The target was a phytase-like domain-containing protein from Planctomycetaceae.

Target sequence: MVKNRIGERRFLWLTVGIICGMCVSYFWPHEPAFAVATDRDGDRFAITTVPTKNGNAEGVFVLDFLTGRLQGAVLNSRTGKFTHAYFRNLAADFQVDPTAKPHYVIIPGDVNLPAQGRAQFAEGGLYVGEMSSGMVICYAFSFVFNNAPSAPQQLIPMDRFQFRQAQ

Starting minibinder: DKIIRAILRDDLAIKLTILQRRAQVQQRKQQRLQQLQEQPVTEQTQQEQQQLEQQIQQDFQQTEQLDRQIDRTYILLEK

Here is the predicted structure of the unmutated complex.
């Protein structure tokens, strides 16, 4: 009598699926702060809001501490959709050693810069400090409510100062 | 176990170095794009602007792929 191996293979695959599902469920609930955020200089990401202009929504900016990528957008208050994409890689600006773990701090502030040529700046800007270089850089971004470029815009470094010697 | 983590850390450092160097190139392309936008519109400047926008978009997609690889390597290191 030939043994029915089809049932055994279905049982094996079902068992594997149940085990994988339980492993995923077990680790997912226990790891929402999954080392990604807590074991590496606190958080991997920071999020902040920046004023654009009175009567408009603020810009939202997210910094990835691992890569140095800073990305942002402004919510259009009339449509409820994000517009005005922004980006910049801060690791290049701070000349971060890729083998080291940079320590960024990001804070919004009012900068109220005058227009520069065709550029009309948001009223707010971003101050980013990096602890190993001891450098602070102020970033501005262009904002015209009714003129959202189709391509992402780069943040503009306005000035920098060193608050401690580089490590 | 320690050997595997050392290999992953080396891989992560290489990828972060590549990402940073690509960012420098992308910043130069963005500066050129801004310069073109301030010049008078001609057929030559429009063609160069379109080429540059396509290159920037392609670079952005390649950078997103690299970012996903970095994220995966980082998650493996957290174990």
């Amino acid at each position: 009598m030939v043994k029915n191996r089809i049932g055994e293979r279905r049982f094996l695959w079902l068992t594997v699926g149940i085990i994988c599902g339980m492993c995923v469920s077990y680790f997912w609930p226990h790891e929402p702060a999954f080392a990604v955020a807590t074991d590496r200089d606190g958080d991997r990401f920071a999020i902040t809001t920046v004023p654009t202009k009175n009567g408009n929504a603020e810009g939202v900016f997210v910094l990835d501490f691992l890569t140095g990528r800073l990305q942002g957008a402004v919510l259009n208050s009339r449509t409820g959709k994000f517009t005005h994409a922004y980006f910049r890689n801060l690791a290049a600006d701070f000349q971060v050693d890729p083998t080291a773990k940079p320590h960024y701090v990001i804070i919004p502030g009012d900068v109220n810069l005058p227009a520069q040529g065709r550029a009309q700046f948001a009223e707010g800007g971003l101050y980013v400090g990096e602890m190993s270089s001891g450098m602070v850089i102020c970033y501005a971004f262009s904002f015209v409510f009714n003129n959202a470029p189709s391509a992402p815009q780069q943040l503009i470094p306005m000035d920098r100062f060193q608050f401690r010697q580089a490590q | 176990d320690k050997i595997i983590r050392a290999i992953l850390r080396d891989d992560l450092a290489i990828k972060l170095t590549i990402l940073q160097r690509r960012a420098q190139v992308q910043q130069r392309k963005q500066q050129r794009l801004q310069q073109l936008q301030e010049q008078p519109v001609t057929e030559q400047t429009q063609q160069e602007q379109q080429q540059l926008e396509q290159q920037i978009q392609q670079d952005f997609q390649q950078t997103e792929q690299l970012d996903r690889q970095i994220d995966r390597t980082y998650i493996l290191l957290e174990k």

All structures and binding effects here were computed rather than measured, and they may be mistaken.

The first mutant combined Q57I and D67Y in the binder's second helix, and it was predicted to be strongly beneficial. D67 had formed a salt bridge with the target's R69, but it also sat near a like charge, the target's D64. Tyrosine removed that repulsion, packed against T67 and R69, and hydrogen-bonded to N89. At position 57, isoleucine rested against the target's A151, where glutamine had made no steady contact. Either change could have contributed, and both were carried forward in the running best.

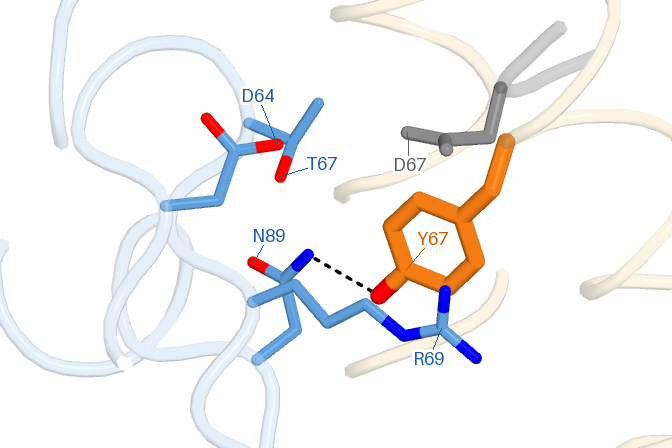
D67Y beside target D64, T67, R69 and N89, with the old side chain gray, the new one orange and target residues blue. Only one of the repeated predictions is pictured each time, with dashes for its possible hydrogen bonds; the text goes by what most predictions agree on, which may be fewer bonds.

Pairing L16A in the first helix with I70L in the second was expected to hurt binding. L16 had packed on the target's T67, whereas the much smaller alanine only grazed P98, and the binder's L19 lost its contact with T67 too. Leucine at 70 kept T67 and added L66. The thinner packing along the first helix was a plausible cause, though the two changes were not separated.

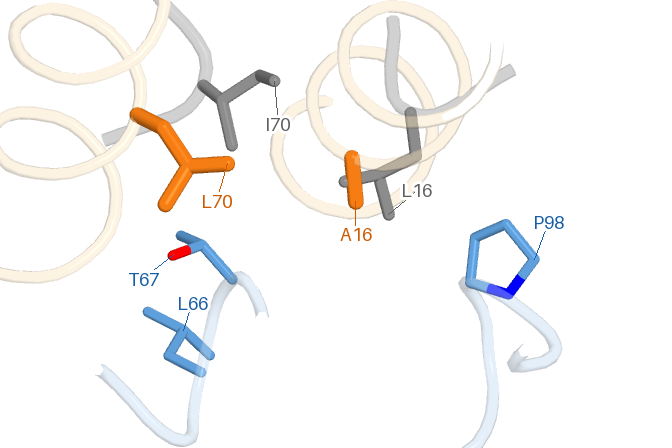
I70L and L16A with target L66, T67 and P98.

With I57K, predicted binding was essentially unchanged. Lysine gave up isoleucine's contact with the target's A151 and found no steady replacement. That small hydrophobic contact therefore seemed dispensable, which suggested that the earlier gain owed more to D67Y. Isoleucine stayed.

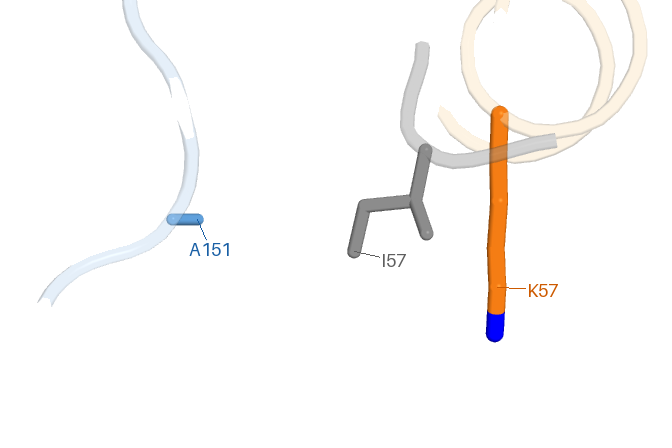
I57K with target A151.

E64Q, in the second helix, was predicted to be neutral. The binder's glutamate had formed a salt bridge with the target's R69, and glutamine hydrogen-bonded to the same arginine. A polar partner of similar length apparently served as well as a charged one, and the running best kept E64.

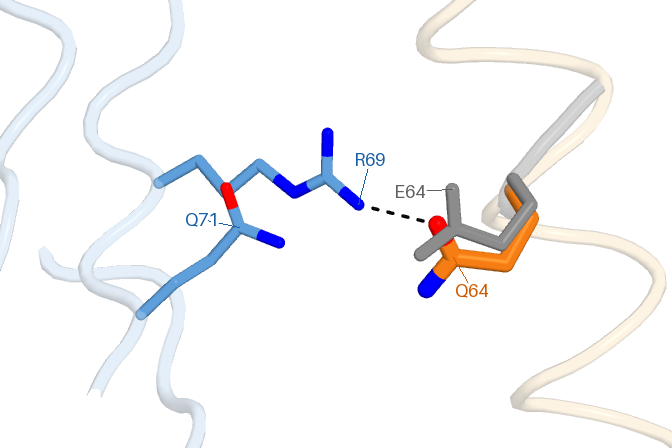
E64Q with target R69 and Q71.

The calculation disfavored L16I. The binder's side chain moved from packing on the target's T67 to packing on L66 and P98. Isoleucine is as large and as hydrophobic as leucine but branches closer to the backbone, so shape probably mattered here, and the new contacts did not seem to make up for the old one.

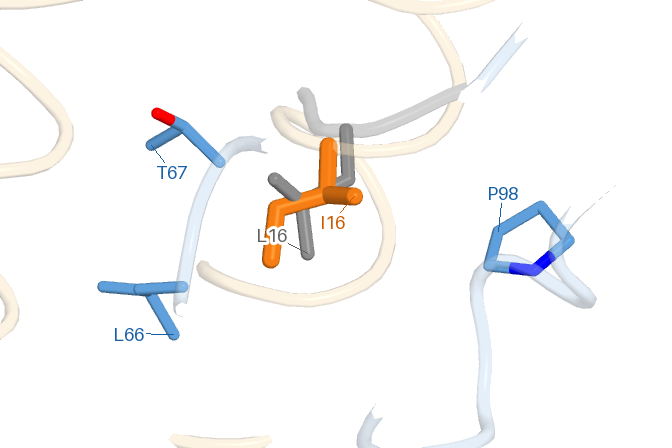
L16I with target L66, T67 and P98.

L12G, in the first helix, was predicted to impair binding. Leucine had only brushed the target's L66, and glycine made no steady contact. In the other helix, the binder's Y74 also lost its packing against the target's R44. Glycine tends to loosen helices, so L12 may have mattered more for holding the binder in shape than for touching the target.

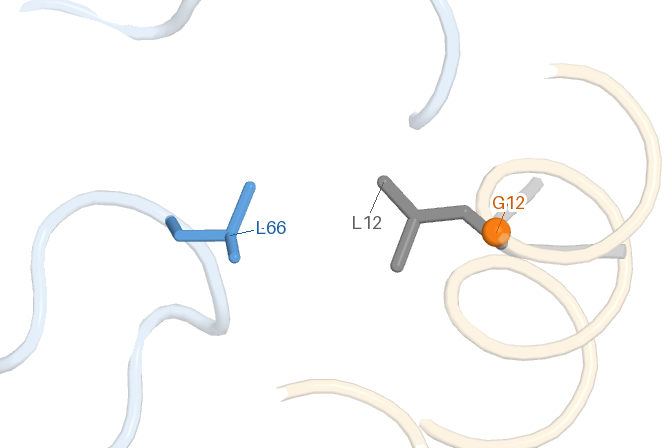
L12G with target L66.

The I57F mutant was neither favored nor disfavored by the calculation. Despite its size, phenylalanine made no steady contact with the target, and the packing on A151 disappeared. As with lysine, losing it had no evident cost. The running best remained as it was.

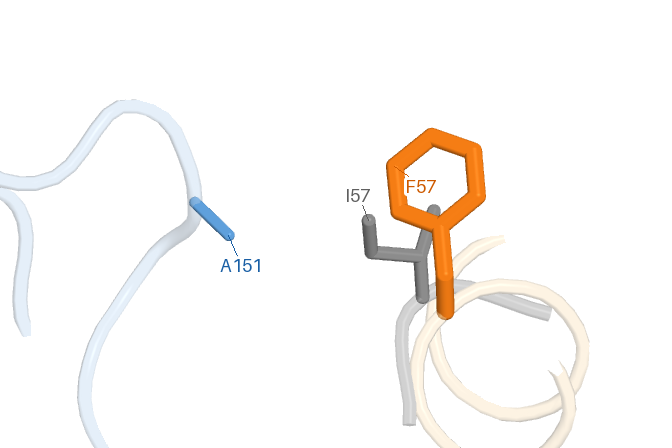
I57F with target A151.

F60N, one turn further along the second helix, left predicted binding about the same. Phenylalanine had packed against the target's F87 and P152, while asparagine made only glancing contact with F87, and the binder's I57 came away from A151. The contacts did not explain why so much packing could be spared. F60 was retained.

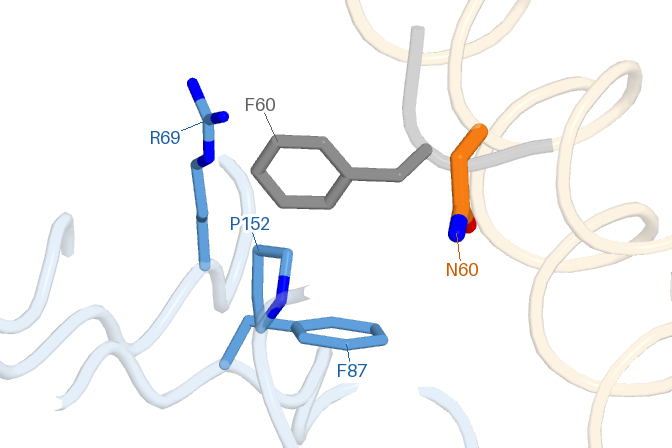
F60N with target R69, F87 and P152.

Q27N, in the first helix, was predicted to improve binding. Both glutamine and asparagine packed on the target's R88 and hydrogen-bonded to D93, so the partners were the same. Elsewhere, the binder's Q34 gained packing against the target's I156. Asparagine offers the same amide on a shorter, less flexible arm, which may have let the helix settle more comfortably. This mutant became the running best.

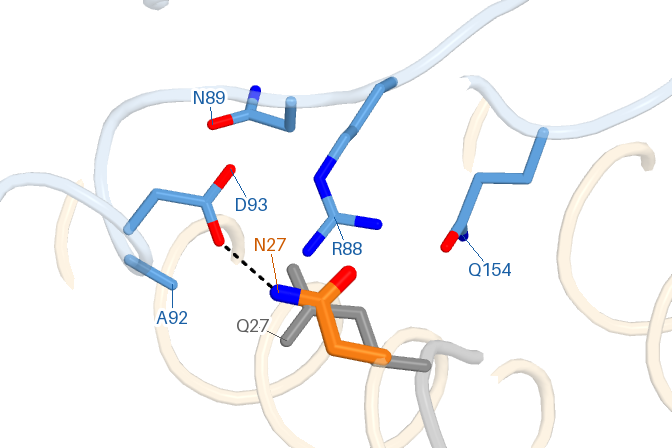
Q27N with target R88, N89, A92, D93 and Q154.

E64Q was tried again, now alongside N27, and was again predicted to be neutral. As before, a hydrogen bond replaced the salt bridge to the target's R69. The repeat supported the idea that this site did not need a negative charge, but it gave no reason to replace glutamate.

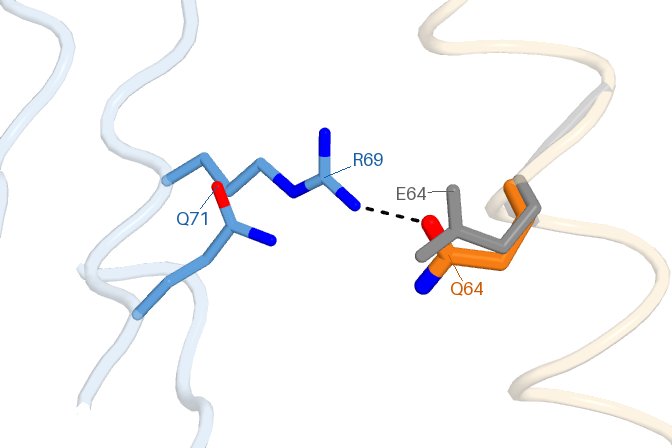
E64Q with target R69 and Q71.

The next mutant combined L16R with I56V in the second helix, and it was expected neither to help nor to hurt. In the running best, L16 packed on the target's L66 and T67. Arginine packed on L66 and P98 and hydrogen-bonded to the backbone of L66, P98 and A100, while the binder's A13 gained contact with T99. Position 56 only skimmed the target's F87 with either side chain. Like alanine and isoleucine at 16, arginine let go of T67, but its long reach to the backbone may have compensated. Neither change was kept.

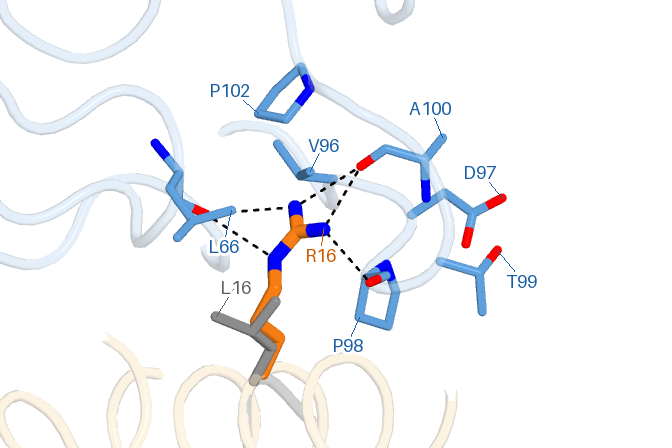
L16R with target L66, V96, D97, P98, T99, A100 and P102.

Making A23Q in the first helix together with F60I had no clear effect on predicted binding. Alanine had packed on the target's N89. Glutamine kept that contact, added R88, and hydrogen-bonded to Q154 and the N89 backbone. Isoleucine at 60 covered F87 and P152 as phenylalanine had. However, the binder's T17 lost contact with P98, N27 lost its bond to D93, and Q34 left I156. Gains and losses may have cancelled, and the pair was not carried forward.

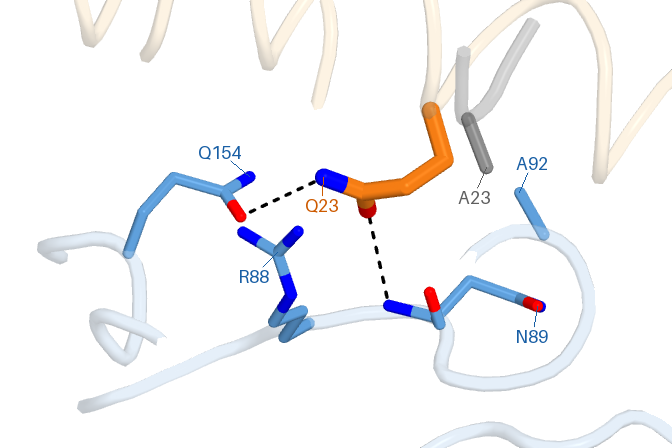
A23Q with target R88, N89, A92 and Q154.

L12F was predicted to be deleterious. Leucine had no steady target contact in the running best, whereas phenylalanine packed on the target's L66, so the contacts alone did not account for the result. With glycine also disfavored, leucine's intermediate size may have best suited the binder's own packing.

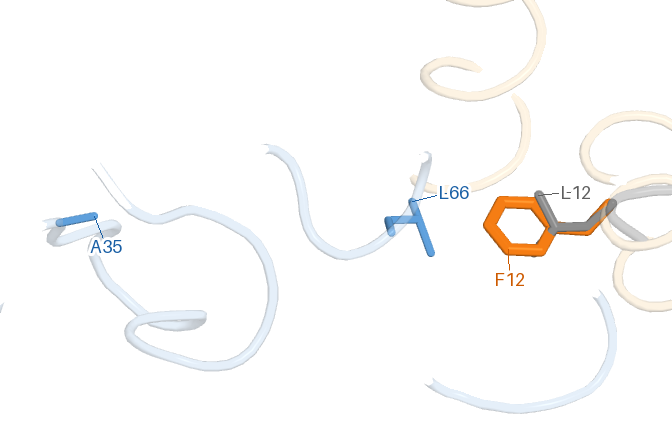
L12F with target A35 and L66.

T63D, in the second helix, was favored by the calculation. Neither threonine nor aspartate made a steady contact with the target, and the differences appeared elsewhere. The binder's Q37 formed a backbone-to-backbone hydrogen bond with the target's R118, V41 in the binder's loop packed on that same arginine, and I56 packed on F87. The effect was presumably indirect, perhaps a small shift in how the helices sat. D63 joined the running best.

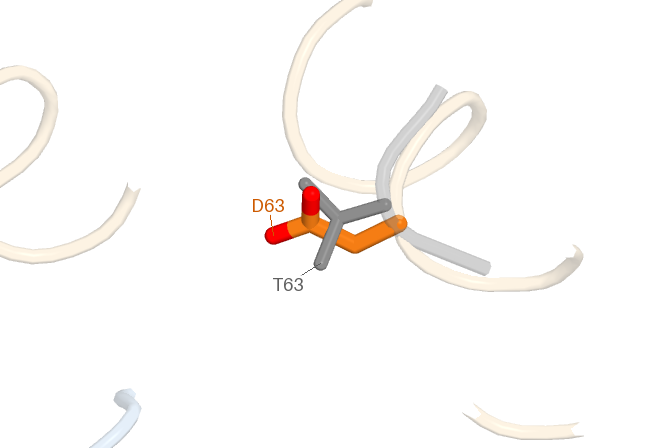
T63D, with no target residue close enough to be drawn.

A13V, in the first helix, was predicted to be neutral. Alanine had lain just within reach of the target's P98 and T99, and valine packed against both. Extra contact with this target loop apparently added little, so alanine stayed.

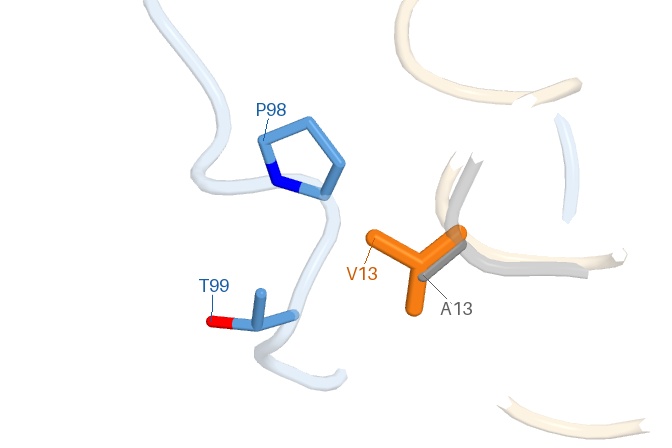
A13V with target P98 and T99.

The best design overall carried Q27N, Q57I, T63D and D67Y. Its predicted binding was greatly improved over the start, and its interface was modelled with confidence.

Final sequence: DKIIRAILRDDLAIKLTILQRRAQVQNRKQQRLQQLQEQPVTEQTQQEQQQLEQQIIQDFQQDEQLYRQIDRTYILLEK

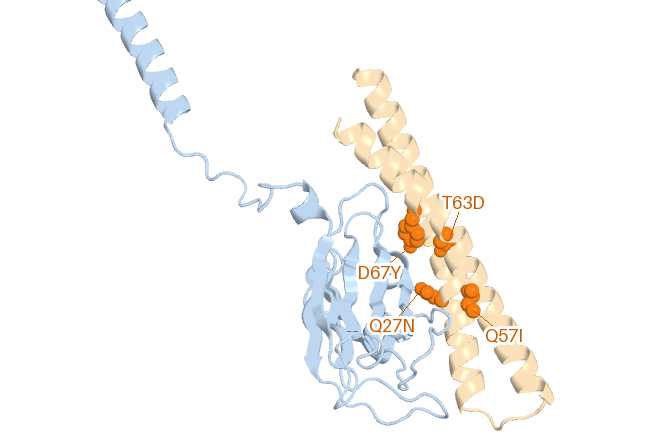
The whole final complex, with the target pale blue, the binder pale orange and the side chains that differ from the start as orange spheres.

For this target, the predictions favored hydrophobic packing around its L66 and T67, supplied by the binder's L16, L19, I70 and Y74. Leucine was the safest choice at 16, although arginine was tolerated alongside I56V. Tyrosine at binder position 67, able both to pack and to hydrogen-bond, came with the largest predicted gain, replacing an aspartate that lay near the target's D64.

The calculations also favored a short amide at binder position 27, facing the target's R88 and D93, and aspartate at 63, away from direct contact. Glutamate and glutamine at 64 served R69 about equally. The modelled interface further relied on the binder's Q20 bonding to the backbone of A91 and V96, D71 pairing with R44, and the region around the binder's loop holding R118, though none of these was varied. Binder positions 13, 57 and 60 accepted the alternatives tried.

The changes to avoid, according to the predictions, were glycine or phenylalanine at binder position 12, isoleucine at 16, and L16A combined with I70L. Added contacts alone did not reliably improve predicted binding, and keeping the two helices well seated appeared to matter at least as much.